The surface at issue on this antirestriction protein from Enterobacterales is chemically mixed. Aliphatic and aromatic side chains lie among charged and polar ones, on a patch assembled from helices, strands and loops. A partner has to cover the greasy parts without stranding a charge or leaving a buried polar group unpaired. The candidate here was a helical minibinder of 64 residues. All structures and binding effects below are model predictions, and experiments might show otherwise.

The target sequence: MSAITMRPVSVGTILFRLPDAYAREAIFLSWAGRLSDDYDGGLWAGRMLSNGGYYLVPVARHAYRVCVVGNGYDGVMTAEAFGITLSLFALGHIANITEMDSDISAYHTLRDYALEHSESGAILAAID

The starting binder: MSLVERILKELSKLFGLSEEEKEKIKKTIKEFLKEEEEPEESTKPFSLLYFLYKIYEKFKKENK

Computed backbone of the complex, before any changes:
């Protein structure tokens, strides 16, 4: 079984293929701020996955402290793991708003990648 | 609508492109999309706007 691979891209490559690109960006930005006091803006990168999924990563820092109020998770993640974590929250939020099958699929394809990630323990604990 | 056409639409809205500029900038958009590099500037908020400004900046540099 082949591993899910990741290709770095610009955020625009991902979001301008989707409806309501600016509103979607705002939801990702909002989740980054909700999950980490270390997030204070800056540039983002995009990641496309070989299984059709994607995530967005804030790239101003190498690592972020993540605090999840609902389940009490509190820990430090690399920027990549933080990007996966916040993107899972954002995609779930987006899917609840849009109810589009493609947005539901985006959540699950990213979750599949998160299970294979080296920081899967932290990511899964944060989204639990 | 294709990704190139969508980006062209957003650029035209933001920068007010002439019809001549619309045709010329398509090449720049295609070249930019072939790049698989992370954006380098860390201080600008809204990544989509930065993405559009980087394309426009590249276009102006190439067509001065």
């Amino acid at each position: 079984m082949s591993a899910i691979t990741m290709r770095p891209v610009s955020v625009g490559t991902i979001l301008f293929r989707l409806p309501d690109a600016y509103a979607r960006e705002a939801i990702f930005l909002s989740w980054a701020g909700r999950l980490s006091d270390d997030y204070d803006g800056g540039l983002w990168a995009g990641r496309m996955l070989s299984n059709g999924g994607y995530y967005l990563v804030p790239v101003a820092r190498h690592a972020y402290r993540v605090c999840v109020v609902g389940n009490g998770y509190d820990g430090v993640m690399t920027a990549e793991a933080f990007g996966i974590t916040l993107s899972l929250f954002a995609l779930g939020h987006i899917a609840n708003i849009t109810e589009m099958d493609s947005d539901i699929s985006a959540y699950h394809t990213l979750r599949d990648y998160a299970l294979e990630h080296s920081e899967s323990g932290a990511i899964l604990a944060a989204i639990d | 609508m294709s990704l190139v056409e969508r980006i062209l639409k957003e650029l035209s809205k933001l920068f007010g492109l002439s019809e001549e500029e619309k045709e010329k900038i398509k090449k720049t958009i295609k070249e930019f999309l072939k790049e698989e590099e992370e954006p380098e500037e860390s201080t600008k908020p809204f990544s989509l706007l930065y993405f559009l400004y980087k394309i426009y900046e590249k276009f102006k540099k190439e067509n001065k």

The model could not place this starting binder on the target with any confidence. Each mutant was built on the best design up to that point, which I will call the working design, and judged against it.

The first mutant carried L3F/L48F, and what followed was a predicted impairment of binding. Both edits replaced a leucine with a larger, flat aromatic side chain, one in the binder's first helix and one in its third. Neither parent nor mutant docked convincingly, so there were no contacts to explain the decline, and the two edits could not be separated.

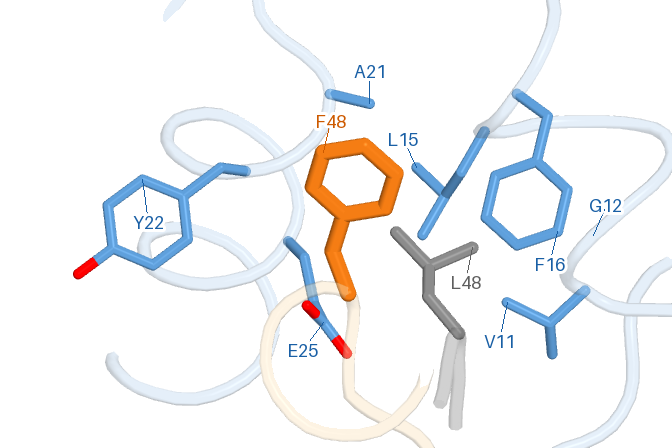
The binder's L48F edit beside target V11, L15, F16 and Y22, with the old side chain in gray, the new one in orange and target residues in blue. Each close-up shows one of several predicted models, with close polar atoms joined by dashes; the text follows the consensus of the predictions, so the two can differ.

Given E36D, in the second helix, the model expected essentially unaltered binding. Aspartate kept the negative charge while shortening its reach by one methylene. The placement stayed uncertain, so this said little about which length the position preferred, and E36 was retained.

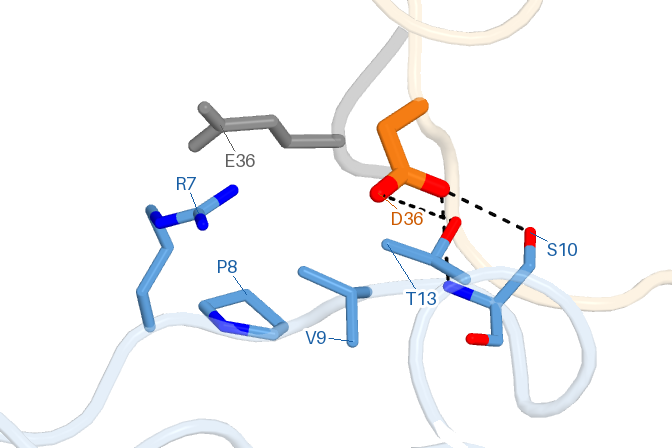
The binder's E36D edit, with target R7, P8, V9, S10 and T13.

The binder bearing E38D/L48E underperformed the working design in the prediction. One edit shortened an acidic loop residue, and the other put a carboxylate in place of a third-helix leucine. The latter was chemically the more drastic, but without a reliable pose or a single-edit comparison I could not assign it the loss.

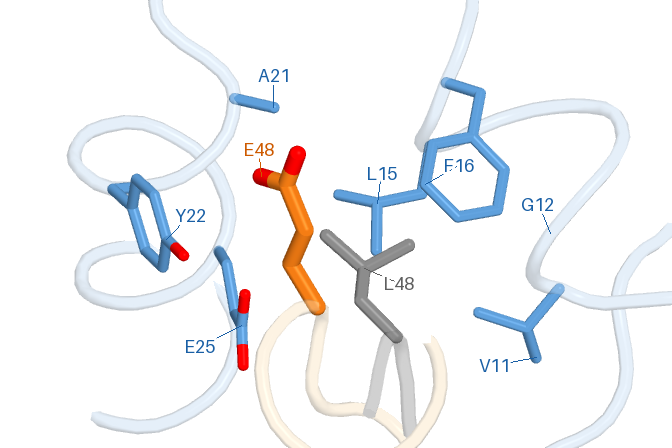
The binder's L48E edit, with target V11, L15, F16, Y22 and E25.

The modelled effect of E36D/L48A was detrimental. Again no binding mode emerged. Since E36D alone had been neutral, the likelier cause was trimming L48 to alanine, which preserved the helix-forming tendency but removed most of the hydrophobic surface.

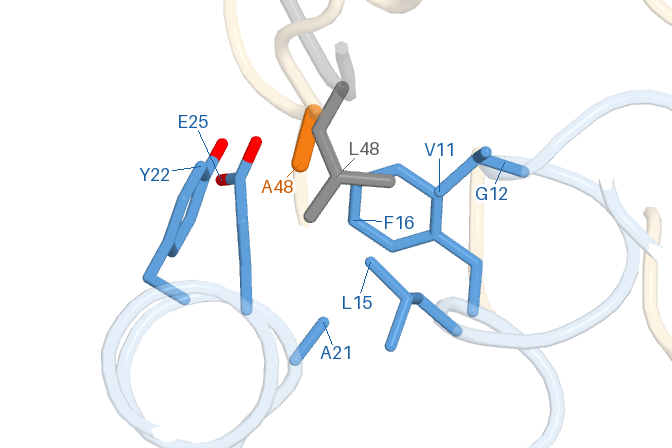
The binder's L48A edit, with target V11, L15, F16, A21 and Y22.

The binder was next changed by F51I/L52F, and predicted binding weakened. This pair moved the aromatic ring one position along the third helix and left a beta-branched residue in its place. Overall greasiness hardly changed, which suggested that shape mattered, though the docking was too uncertain to show how.

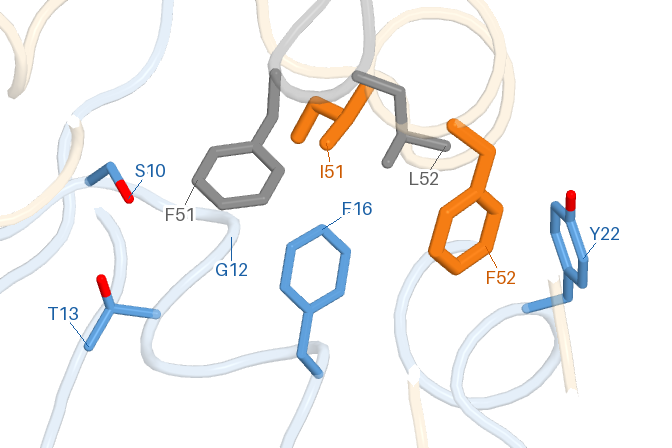
The binder's F51I/L52F edits, with target S10, G12, T13, F16 and Y22.

With L3Q/R6W, the model expected diminished binding. In the first helix, a leucine became polar, and an arginine about one turn away became a bulky, uncharged indole. There were still no trustworthy contacts to interpret, and the starting sequence remained the working design.

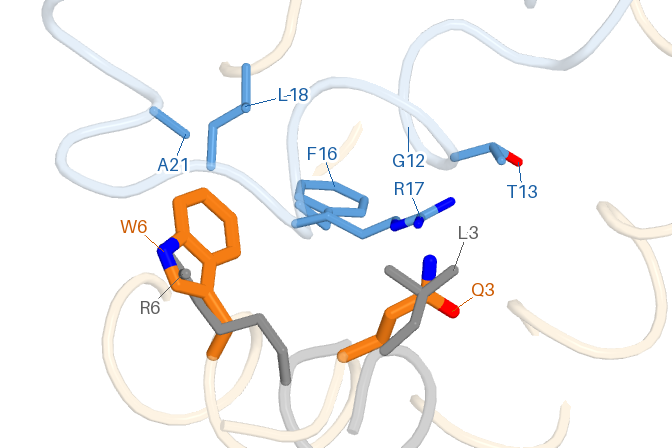
The binder's L3Q/R6W edits, with target T13, F16, R17 and L18.

The F46Y mutant was predicted to outperform the working design. Adding one hydroxyl, in the loop leading into the third helix, produced a complex that the model could place with confidence. Y46 itself only grazed target L43 and showed no hydrogen bond to the target, so its contacts did not explain the gain. A ring with a polar tip may simply have suited a partly exposed position better.

F46Y was carried forward, and there was now an interface to read. Binder L3 in the first helix and L48 and F51 in the third converged on target F16, while binder E10 hydrogen-bonded to target Y22.

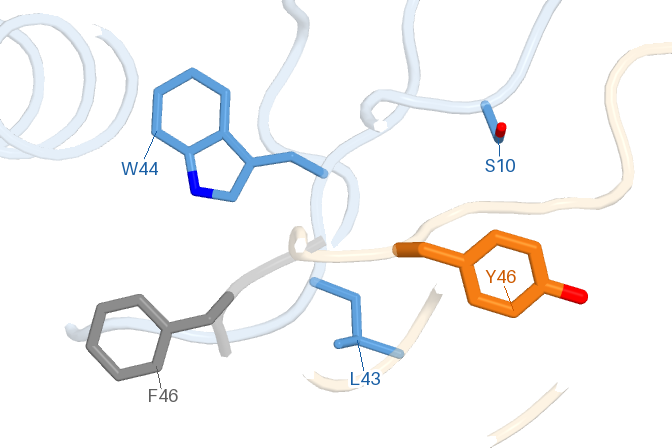
The binder's F46Y edit, with target S10, L43 and W44, the old binder laid onto the new pose.

The predicted effect of S42P was unfavorable. Binder S42 lay in the same loop and had no persistent contact with the target, yet with proline there the pose became uncertain again. Proline restricts the backbone and removes its amide hydrogen, so I suspect the loop could no longer take up the shape it needed.

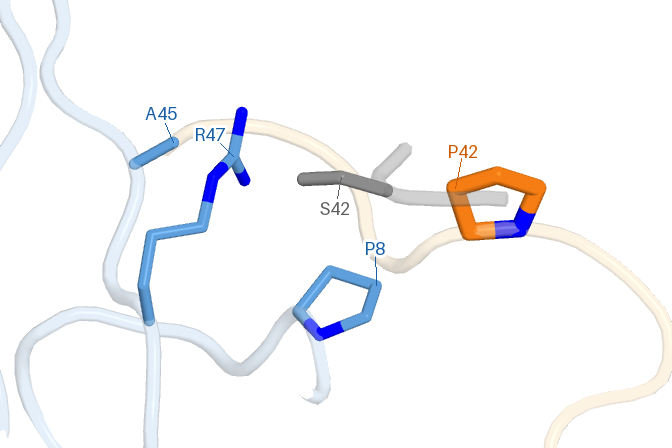
The binder's S42P edit, with target P8, A45 and R47.

Changing the binder by F51M brought a large impairment in modelled binding. The phenyl ring had rested against target S10, G12 and F16, and with methionine the model lost its confidence in the complex. Glycine leaves an open patch on a helix surface, which a broad, rigid ring can cover well. A flexible thioether probably made a poorer lid, and the earlier loss with isoleucine here, though part of a pair, fitted that reading.

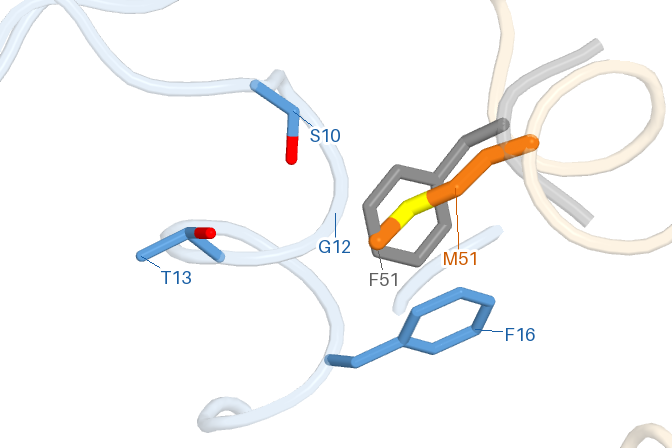
The binder's F51M edit, with target S10, G12, T13 and F16.

Given L48R, the model expected greatly diminished binding. The leucine had nestled among target V11, L15, F16, A21, Y22 and E25, with a backbone hydrogen bond to E25 as well, whereas the arginine mutant could not be placed reliably. Although E25 offered a possible countercharge, the pocket was mostly nonpolar and presumably a costly place to bury a guanidinium group. Phenylalanine, glutamate and alanine at this position had also featured in poorer mutants, each alongside another edit. Together these suggested a pocket suited to a medium-sized aliphatic side chain.

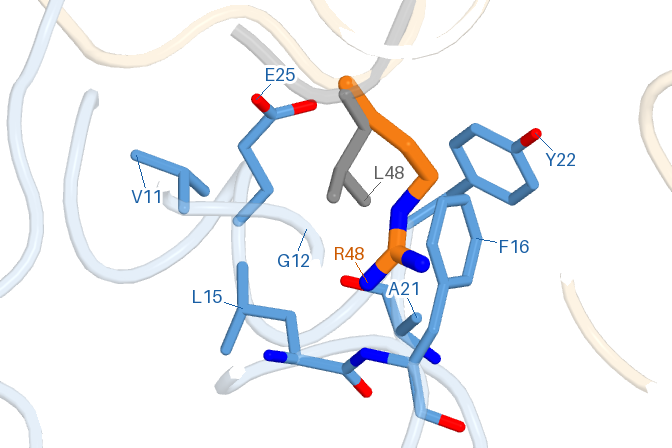
The binder's L48R edit, with target V11, L15, F16, A21, Y22 and E25, the variant laid onto the earlier design's pose.

The binder bearing L3I/Y50W performed much like the working design in the model. Isoleucine kept the leucine's contacts with target T13, F16 and R17, while tryptophan gave up the contact that Y50, in the third helix, had made with target L43. Binder R6 left F16, met L18 and hydrogen-bonded to the backbone of R17. Binder T43 reached target P8, and binder E10 lost its hydrogen bond to Y22. These gains and losses may have cancelled, and neither edit was kept.

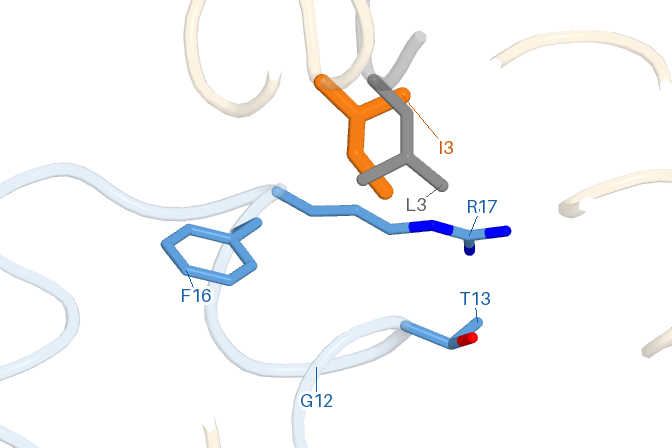
The binder's L3I edit, with target G12, T13, F16 and R17.

The effect of E10N/L49G on predicted binding was strongly favorable. In the first helix, N10 still lay against target F16 but lacked the glutamate's packing and hydrogen bond with Y22. In the third, G49 only brushed Y22, as the leucine had. Binder R6 gained contacts with target R17 and L18, including a hydrogen bond to the R17 backbone.

A neutral amide may have sat more comfortably than a carboxylate beside the aromatic rings, or removing the leucine may have let the helices settle closer. The edits came together, so neither could take the credit. Similar R6 contacts had appeared in the preceding, neutral mutant, so they were unlikely to be the whole explanation. Both edits joined F46Y in the working design.

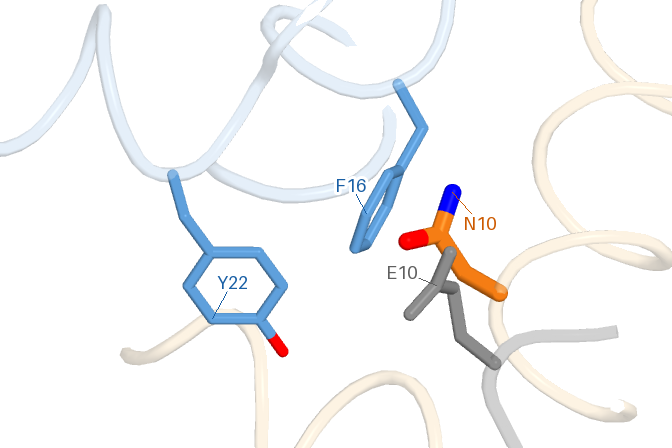
The binder's E10N edit, with target F16 and Y22.

The binder was then changed by Y46E, with a severe predicted impairment of binding. In the working design, Y46 now packed against target L43 and made a main-chain hydrogen bond with W44. Glutamate kept that bond but left L43 for S10 and V11, hydrogen-bonding to the V11 backbone, and binder S42 gained a bond to the backbone of target P8. The extra hydrogen bonds apparently did not pay for losing the ring and bringing a charge up against nonpolar surface. Of the three residues seen here, only tyrosine combined an aromatic face with a neutral polar tip.

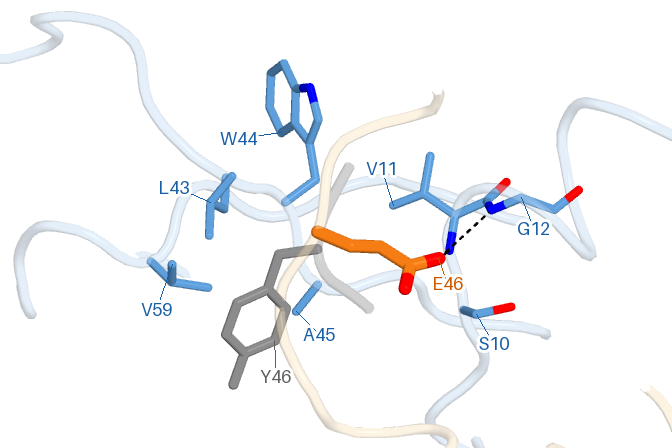
The binder's Y46E edit, with target S10, V11, L43 and W44.

When S42P was introduced into this working design, the model expected much weaker binding. Neither serine nor proline made a lasting contact with the target, and the only gain was binder T43 touching target V9. The contacts did not account for the loss, but a penalty in two backgrounds strengthened the inference that proline distorted this loop.

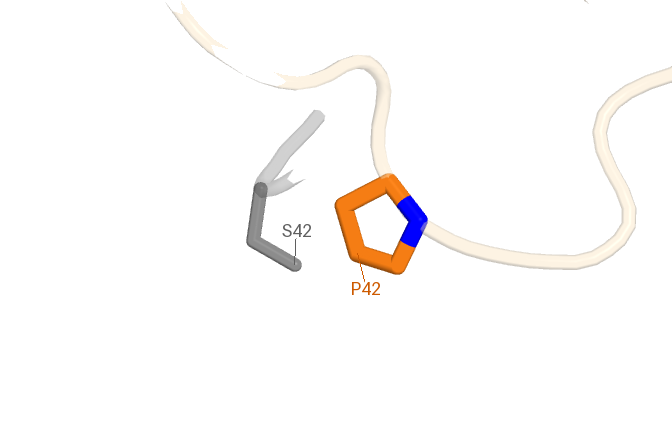
The binder's S42P edit, with the old binder laid onto the new pose and no target residue near enough to be drawn.

The P45S mutant fell far short of the working design in predicted binding. The loop proline had made only glancing contact with target S10, V11 and W44. With serine, the main-chain hydrogen bond to W44 passed from binder residue 46 to residue 45, and Y46 gained a contact with target G42. This looked like a slip in register, suggesting that the proline's value lay in positioning the loop.

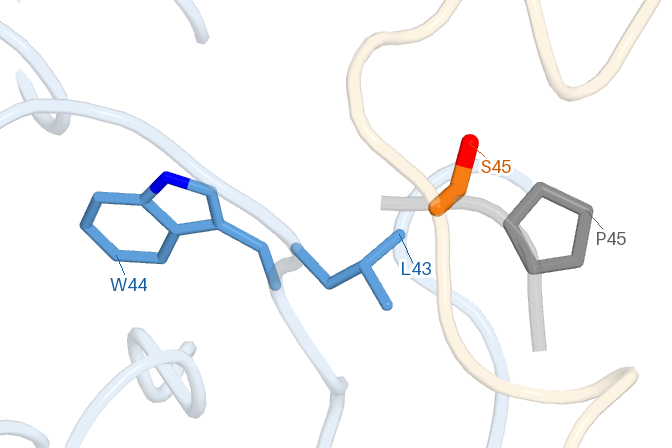
The binder's P45S edit, with target L43 and W44, the old binder laid onto the new pose.

The modelled effect of K44P was sharply detrimental. The loop lysine had lain along target P8, V9 and S10, and proline held none of these contacts. Lysine's methylene chain can serve as a packing surface while its charge stays in water. Proline lacked that reach and, placed directly before P45, probably also overconstrained the backbone.

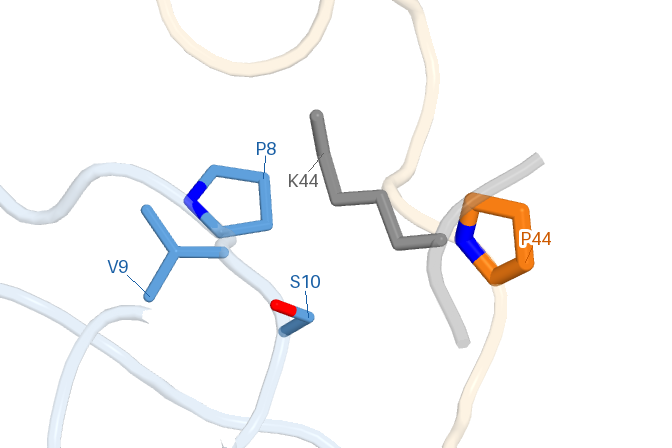
The binder's K44P edit, with target P8, V9 and S10.

Making N10E/P45V led to a large predicted loss of binding. The restored glutamate touched target F16, as asparagine had, without recovering its bond to Y22. V45 packed against target V11 and, like S45, formed a main-chain hydrogen bond with W44. Binder T43 gained target V9, and binder K44 gained target L43 and V59. Meanwhile, binder R6 lost L18 and P19, and binder E36 lost a hydrogen bond to S10. The interface seemed to have shifted, consistent with the other replacement of P45, although the returning charge at position 10 could also have contributed.

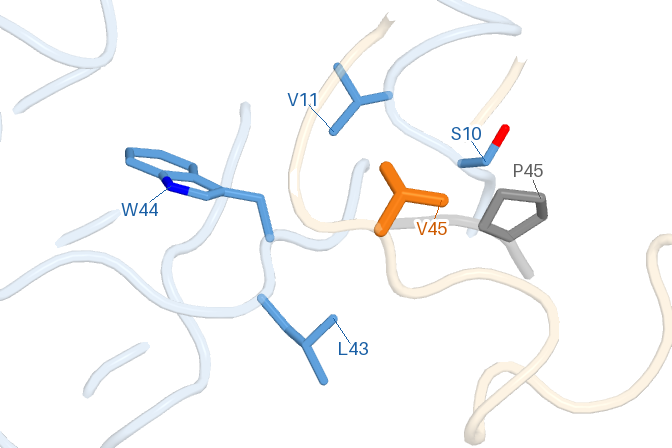
The binder's P45V edit, with target S10, V11, L43 and W44.

The best design overall was therefore the one carrying E10N/F46Y/L49G, with a confidently modelled interface and predicted binding far better than the start.

Its sequence: MSLVERILKNLSKLFGLSEEEKEKIKKTIKEFLKEEEEPEESTKPYSLGYFLYKIYEKFKKENK

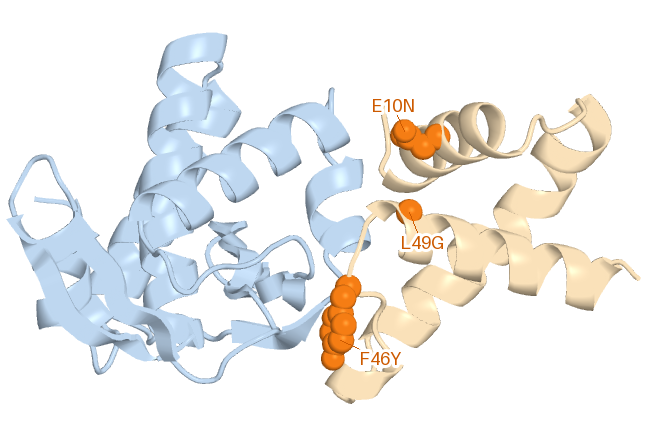
The whole final complex, with the target in pale blue, the binder in pale orange and the side chains that differ from the start as orange spheres.

What the predictions favor for this target is a binder that surrounds target F16, here with L3, R6, I7 and N10 from the first helix and L48, F51 and L52 from the third. They favor leucine at binder position 48, in the pocket lined by target V11, L15, F16, A21 and Y22, and an aromatic ring at 51, over G12. Asparagine at 10 and glycine at 49 are favored as a pair. Around this core, binder R6 bonds to the backbone of target R17, binder E36 bonds to target S10 and T13, and binder E41 forms a salt bridge with target R47, although the worth of these individual bonds was not established.

In the binder's loop, the predictions favor a long side chain at 44 to lie along target P8 to S10, proline at 45, and tyrosine at 46, with its ring on target L43 and its backbone paired with W44. They argue against charge at 46 or 48, resizing L48, giving up the ring at 51, adding proline at 42 or 44, and removing it from 45. New hydrogen bonds were no assurance of better predicted binding when they came at the expense of nonpolar packing or the shape of the loop.